# Fitting a nanobody to the helices of KhpA

A surface that mixes oily and charged side chains asks two things of a binder: it must cover the nonpolar atoms closely, and it must avoid burying a charge without a partner. The site considered here, on the RNA-binding protein KhpA from Bacillota, posed that problem. Its helices carried leucine, isoleucine, methionine and alanine, with aspartate, arginine and lysine among and beside them.

Target sequence: MEKLLIAMVEDLVDDKSAIRVTVDEPKEDGTVVYHLHVAPDDMGRVIGKQGRIAKAIRTIMRAGAVRYNQKVMVEID

Starting nanobody (VHH): EVQLVESGGGQVETGGSLRLSCQASGSTSSIIFTAWFRQRPGKEREFVATIVISSGVTTYGSSVKGRFTISRDNAKSTVYLQMNSLKPEDTAVYYCYALTRSDDSWGQGTQVTVSS

Structure prediction before any mutation:
């Protein structure tokens, strides 16, 4: 799942070298949180107008994670 | 702006195969990823498969476990969904979806019917 998130974001940002993904320890309910960090100037591109791009990214990540019996959240910070 | 047109739907027997096509037109170089979704009768639209256009990275929904393959032909601006070992549960309208750098786009859908 981490590779998929990076692959989607690499085409959205100007500064690919600033992309960082960290993965938290699973929460008590089994949810895994992925933290996506991008350069400040790229934040708007990843969020998109009215959050549409971030919503699309989250939808794909959550749906793909079901294949691995994982509940996933993506935090963009 | 991107327009998407699905094709390749139809009726097929259980165990059969179909290949869906999604042809993009317009600003196709701006597409980040293309995905297939489906809507089964009485159900919400669900994820089937996605491909990141530049890298070829793919992911699949759990319900299509090893039976479907997404692929791309960037020269034709076309993404394919090869559907094998089809089951009656695969009966749905299949929608192509594209995310670009600025917005998203949906196709009109193509019907797939799998008979027992």
């Amino acid at each position: 799942m981490e590779k998929l998130l990076i692959a989607m974001v690499e085409d959205l940002v100007d500064d690919k070298s600033a992309i960082r993904v960290t993965v938290d320890e699973p929460k008590e309910d089994g949810t895994v949180v992925y933290h996506l960090h991008v350069a400040p100037d790229d934040m708007g591109r990843v969020i998109g107008k009215q959050g549409r791009i971030a919503k699309a990214i989250r939808t794909i990540m959550r749906a793909g994670a079901v294949r691995y019996n994982q509940k996933v959240m993506v935090e963009i910070d | 702006e991107v327009q998407l047109v699905e094709s390749g739907g139809g009726q097929v027997e259980t165990g059969g195969s179909l290949r869906l096509s999604c042809q993009a037109s317009g600003s196709t170089s701006s597409i980040i990823f293309t995905a297939w979704f489906r809507q089964r009768p009485g159900k919400e639209r669900e994820f089937v498969a996605t491909i990141v256009i530049s890298s070829g990275v793919t992911t699949y929904g759990s319900s299509v476990k090893g039976r479907f393959t997404i692929s791309r032909d960037n020269a034709k601006s076309t993404v394919y969904l090869q559907m094998n070992s089809l089951k009656p549960e695969d009966t749905a309208v299949y929608y192509c979806y594209a995310l670009t750098r600025s917005d998203d786009s949906w196709g009109q859908g193509t019907q797939v019917t799998v008979s027992s």

All structures and binding effects described here were computed, and none was measured experimentally. Residues are numbered sequentially along each chain, without an antibody numbering scheme. Each candidate carried one substitution in the nanobody and was compared with the reference, the best design up to that point, beginning with the starting sequence.

## CDR1 and CDR2 along the helices

Phe33→Leu, in CDR1, ranked about level with the reference. Leucine kept the ring's contacts with target Met8 and Ile60, although nanobody Phe37, Phe47 and Thr59 each lost some packing. An aliphatic side chain could apparently serve this nonpolar patch, but it offered no advantage, and phenylalanine stayed.

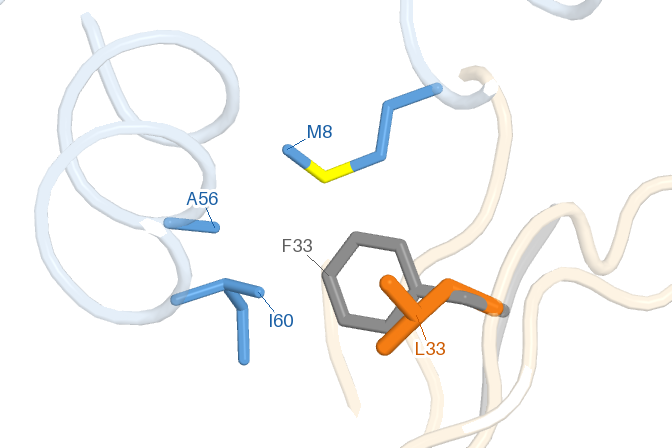
Phe33→Leu beside target Met8, Ala56 and Ile60, with the old side chain in gray, the new one in orange and target residues in blue. Only one of the repeated predictions is pictured each time, with dashes for its possible hydrogen bonds; a bond that most other predictions lack is treated as absent in the text.

Val57→Leu, in CDR2, left predicted binding essentially unchanged. Valine had touched target Leu4 and Ala7, whereas the longer leucine met only Leu4. Nanobody Leu99 also lost target Ala56, and nanobody Arg101 lost its hydrogen bond to the backbone of target Leu12. Valine was retained.

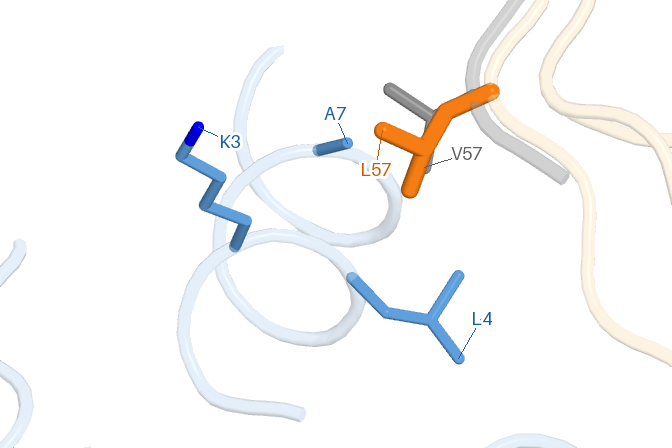
Val57→Leu with target Lys3, Leu4 and Ala7.

The CDR2 substitution Thr59→Val was neither a better nor a poorer predicted binder. It exchanged a hydroxyl for a methyl while keeping the branched shape, and both residues rested against target Leu4. The hydroxyl therefore seemed dispensable. Nanobody Val57 slipped off Leu4, the same two CDR3 contacts disappeared, and the reference stood.

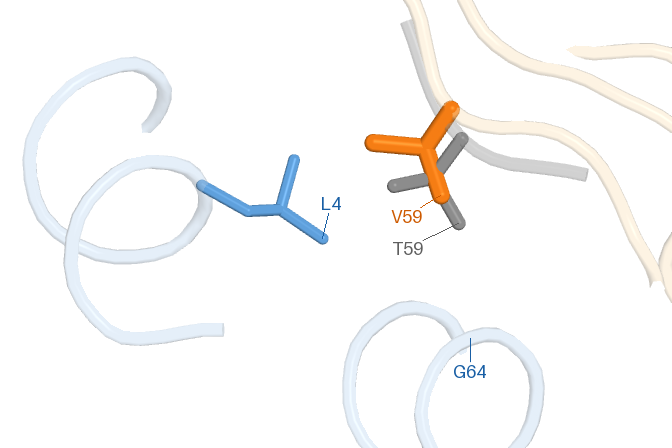
Thr59→Val with target Leu4 and Gly64.

Ile53→Leu, also in CDR2, made no appreciable difference to the ranking and was not kept. Neither isomer touched the target consistently, so moving the branch point had little to act on. The same CDR3 contacts vanished again, suggesting that they were easily disturbed and mattered little to the ranking.

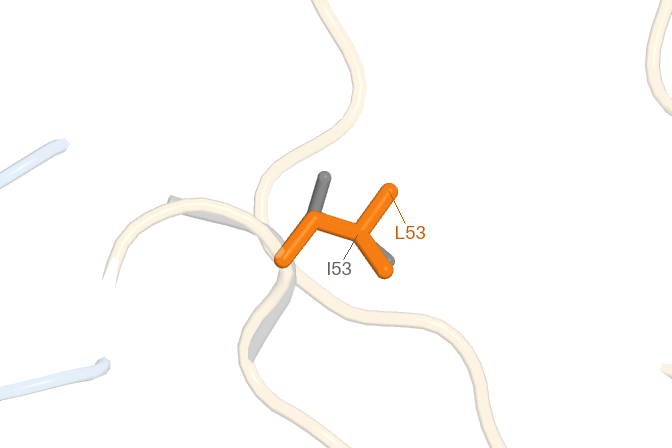
Ile53→Leu, with no target residue near enough to be drawn.

## CDR3 and the surroundings of target Asp11

Leu99→Tyr, in CDR3, was predicted to diminish binding sharply. Leucine had fitted against target Ile53 and Ala56, but with tyrosine the complex could not be modelled reliably. A large, rigid ring may have been too much for the space beside that helix, though no dependable structure was available to show it. Leucine remained.

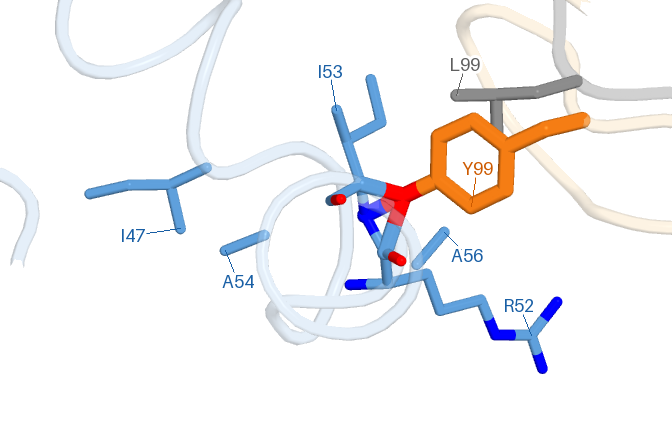
Leu99→Tyr with target Ile47, Arg52, Ile53, Ala54 and Ala56.

With Ser54→Asn in CDR2, the ranking held steady. Both side chains can donate a hydrogen bond, and both formed one with target Asp11. Asparagine also pressed against that aspartate, while nanobody Arg101 lost its bond to the target Leu12 backbone. Either small polar residue seemed adequate, and serine stayed.

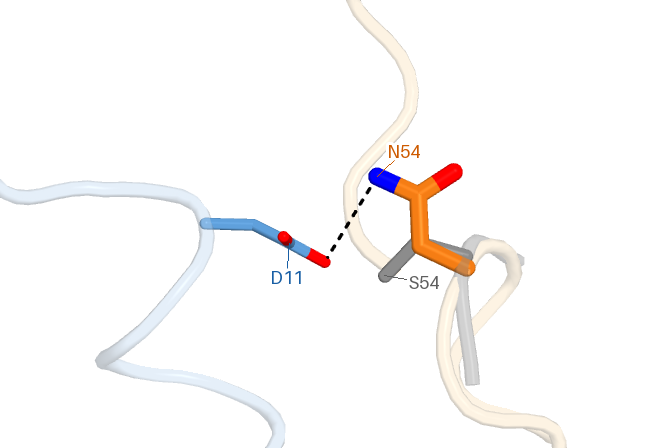
Ser54→Asn next to target Asp11.

Arg101→His, in CDR3, gave a poorer predicted binder and was discarded. Arginine had lain against target Leu12 and hydrogen-bonded to the backbone of Asp11 and Leu12, despite the nearby positive charge of target Arg45. The histidine candidate had no trustworthy placement on the target. Its shorter side chain probably could not match arginine's reach and array of hydrogen-bond donors.

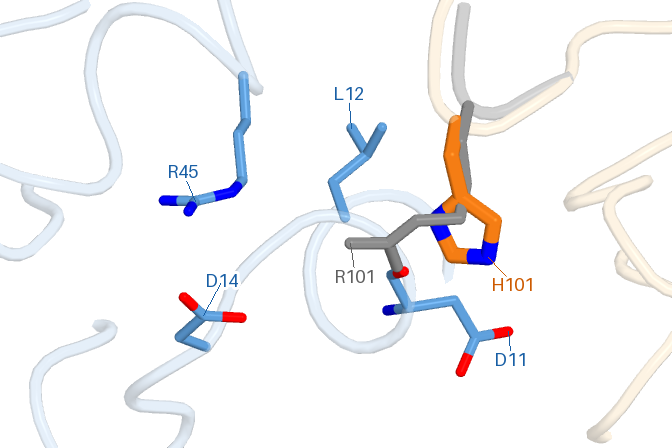
Arg101→His with target Asp11, Leu12, Asp14 and Arg45.

Leu99→Val was predicted to boost binding and became the reference. Valine kept the contact with target Ile53 but gave up Ala56. Elsewhere, nanobody Phe33 reached target Ile57 and nanobody Val52 reached target Met8, suggesting that a smaller residue let the surfaces settle closer. The gain came even though nanobody Lys65 approached the like-charged target Arg67 and nanobody Arg101 lost its bond to the target Leu12 backbone.

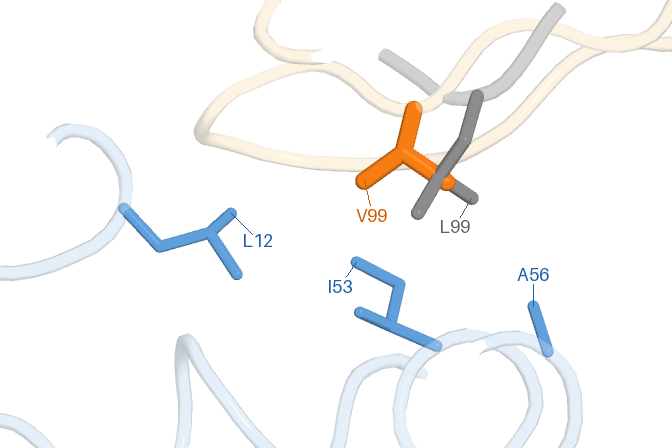
Leu99→Val with target Leu12, Ile53 and Ala56.

Val99→Trp ranked far lower, so valine was kept. Where valine had sat against target Ile53, tryptophan yielded no credible bound arrangement. Together with the tyrosine and leucine results, this pointed to a size limit: compact valine fared best, leucine was tolerated, and both aromatic residues fared badly.

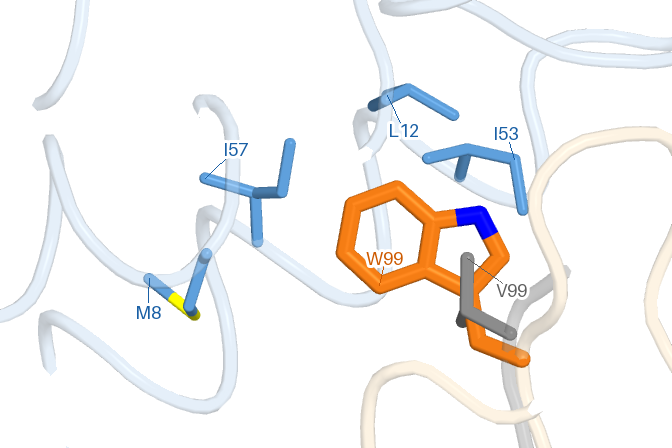
Val99→Trp among target Met8, Leu12, Ile53 and Ile57.

## Around target Ile60

Thr59→Phe lowered the ranking and was set aside. Threonine had touched target Leu4, and the ring extended this to Met1, Gly64 and Arg67, while nanobody Val57 lost Leu4. The added contacts did not explain the decline. Since valine had been tolerated here, the position may have suited a small side chain better than a broad ring.

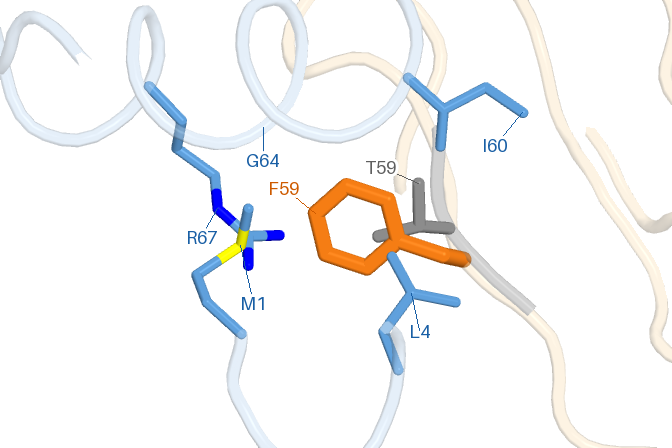
Thr59→Phe with target Met1, Leu4, Ile60, Gly64 and Arg67.

Phe33→Ile produced a poorer predicted binder, and phenylalanine again stayed. Isoleucine held target Met8 and Ile60 but missed Ile57. Packing also shifted around it: nanobody Phe47 and Thr50 left target Ile60, Tyr97 moved onto it, and the framework phenylalanines found new partners. Leucine had been neutral before the ring reached Ile57, so either that lost reach or isoleucine's branching near the backbone could have been responsible.

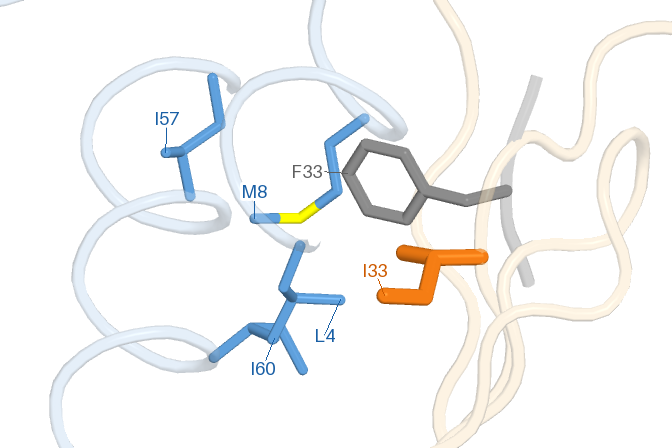
Phe33→Ile with target Leu4, Met8, Ile57 and Ile60.

## Near target Leu12 and Ile53

Asp103→Gly, in CDR3, had no clear effect on predicted binding. Aspartate only grazed target Ile53, as did glycine. Removing the carboxylate apparently cost little in this reference, but it brought no benefit either, and aspartate was retained.

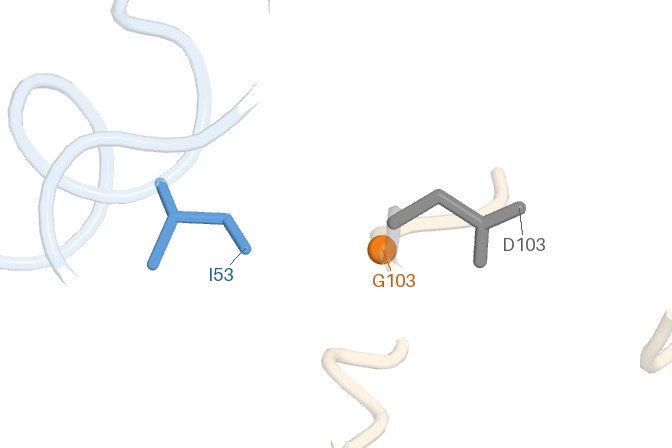
Asp103→Gly near target Ile53.

Ile32→Val, in CDR1, ranked higher and was carried forward as the reference. Both residues lay against target Asp11 and Leu12, so the contacts did not account for the improvement. Removing one methyl group may have eased a tight fit while preserving the nonpolar surface that faced Leu12.

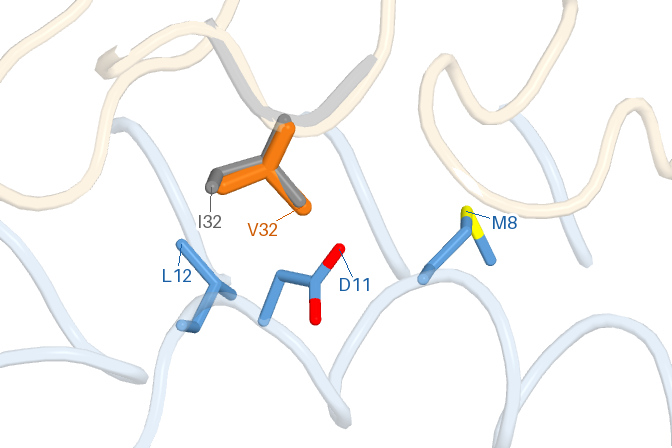
Ile32→Val with target Met8, Asp11 and Leu12.

Predicted binding was about the same after Thr100→Ile in CDR3. Both side chains only brushed target Leu12 and Ile53, so the extra hydrocarbon probably had little to bury against. Nanobody Ser62 gained a contact with target Arg67, while nanobody Arg101 lost its bonds to the backbone of target Asp11 and Val13. Threonine stayed.

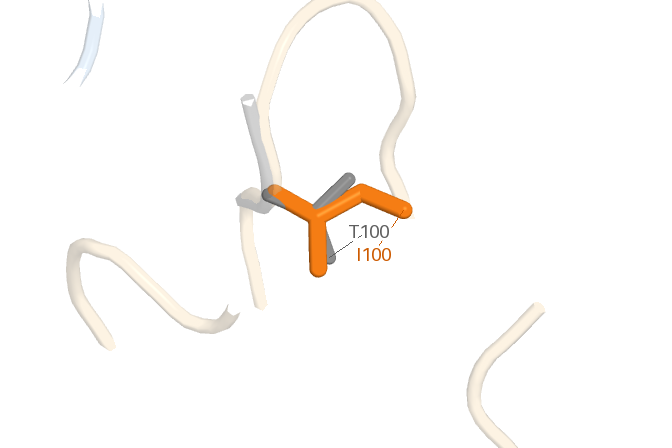
Thr100→Ile, with no target residue close enough to appear.

## The helical face and its charged edge

Thr50→Gln, in CDR2, gave a better predicted binder and became the reference. Like threonine, glutamine packed against target Ile60, which its methylene groups could cover despite the polar tip. Nanobody Thr59 moved from target Leu4 to Ile60, Phe47 replaced Phe37 against the target's own Thr59, and nanobody Lys65 stopped pressing on target Arg67. Closer packing around Ile60 was a plausible cause of the gain.

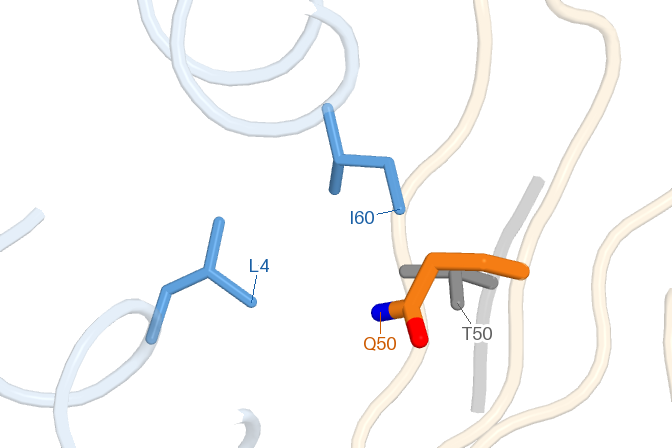
Thr50→Gln with target Leu4 and Ile60.

Tyr97→Ser, at the base of CDR3, was predicted to diminish binding and was not adopted. The ring had covered target Ala56, whereas serine made no lasting contact. Nanobody Phe33 picked up Ala56, but that apparently did not compensate. Alanine's small side chain may have left room that took a large partner to fill.

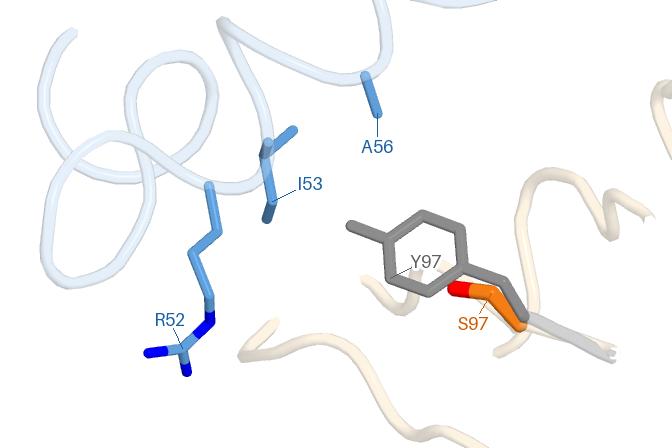
Tyr97→Ser with target Arg52, Ile53 and Ala56.

Val57→Ala ranked below the reference, which was kept. Valine had packed against target Ala7, and alanine no longer touched the target steadily, although nanobody Thr59 regained target Leu4. With leucine neutral earlier, this position seemed to need enough hydrocarbon to reach the helix, whether at Ala7 or at Leu4.

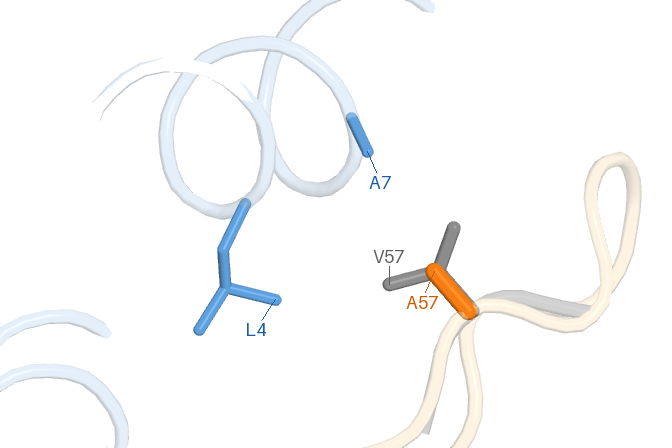
Val57→Ala with target Leu4 and Ala7.

Val52→Pro, in CDR2, was a much poorer predicted binder and was dropped. Valine had nestled against target Ala7 and Met8, but the proline candidate could not be placed with confidence. Proline restricts the backbone and removes its amide hydrogen, so it may have distorted the loop as well as the local packing.

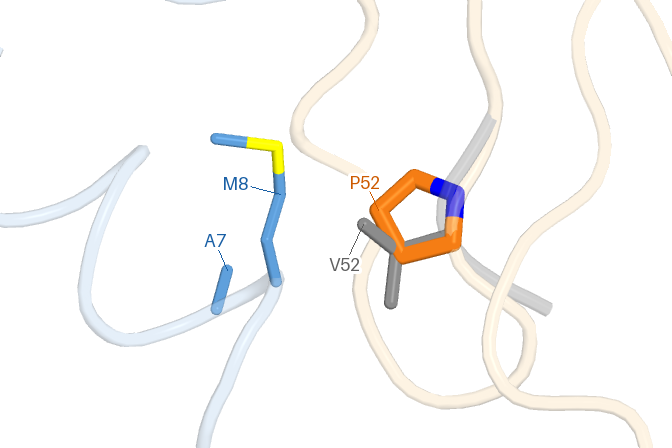
Val52→Pro with target Ala7 and Met8.

Asp104→Tyr, in CDR3, was predicted to diminish binding greatly, and aspartate stayed. Aspartate had both packed against target Arg52 and formed a salt bridge with it, while tyrosine kept only the packing. Nanobody Phe33, Phe47 and Thr59 also lost target Ile57, Thr59 and Ile60, respectively. The charge pair may have helped hold the whole interface in position.

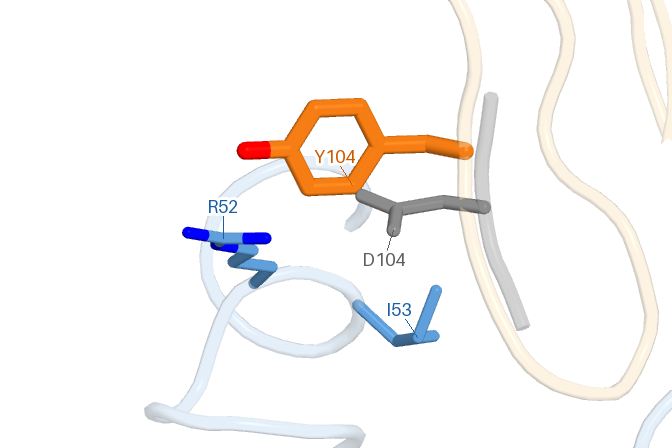
Asp104→Tyr with target Arg52 and Ile53.

## What the predictions favor at this site

The best design combined Ile32→Val, Thr50→Gln and Leu99→Val. It ranked far higher than the starting nanobody, and its interface was predicted with confidence.

Final nanobody: EVQLVESGGGQVETGGSLRLSCQASGSTSSIVFTAWFRQRPGKEREFVAQIVISSGVTTYGSSVKGRFTISRDNAKSTVYLQMNSLKPEDTAVYYCYAVTRSDDSWGQGTQVTVSS

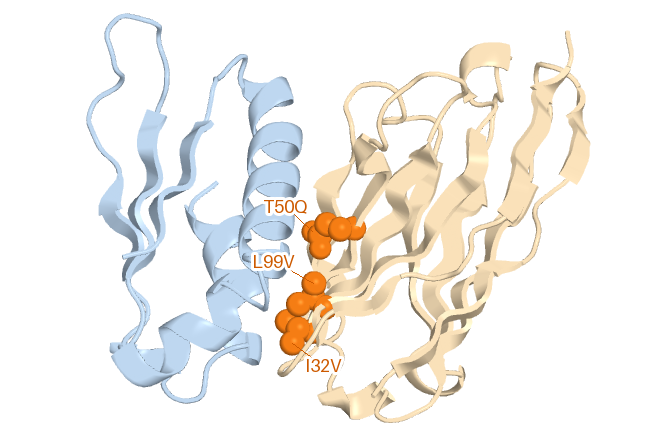
The final complex, with the target in pale blue, the nanobody in pale orange and the side chains that differ from the start as orange spheres.

The predictions favored a nonpolar center with each side chain sized to its place. Nanobody Phe33 spanned target Met8, Ile57 and Ile60, with framework Phe47, Gln50 and Thr59 also gathered around Ile60, and Tyr97 covering target Ala56. Compact valines were favored at nanobody positions 32 and 99, facing target Leu12 and Ile53. Valines at positions 52 and 57 covered target Ala7, with Val52 also reaching Met8.

At the polar edges, the models favored complementary partners. Nanobody Asp104 paired with target Arg52, and a small hydrogen-bond donor at position 54 served target Asp11. Nanobody Arg101 bonded to the backbone of target Asp11 and Val13 and formed a salt bridge with Asp14. Nanobody Asp103 paired with target Lys49 and Arg52 in the final model, although glycine had been tolerated there earlier. Like charges remained close between nanobody Arg101 and target Arg45, and between nanobody Lys65 and target Arg67.

The changes to avoid in the nanobody, according to these predictions, were above all aromatic bulk at position 99, proline at 52 and tyrosine in place of the acid at 104. Phenylalanine at 59, isoleucine at 33, histidine at 101 and very small residues at 57 or 97 were also disfavored. Overall, the predictions favored a close fit to the helices, with charged partners at the rim, over simply adding contacts.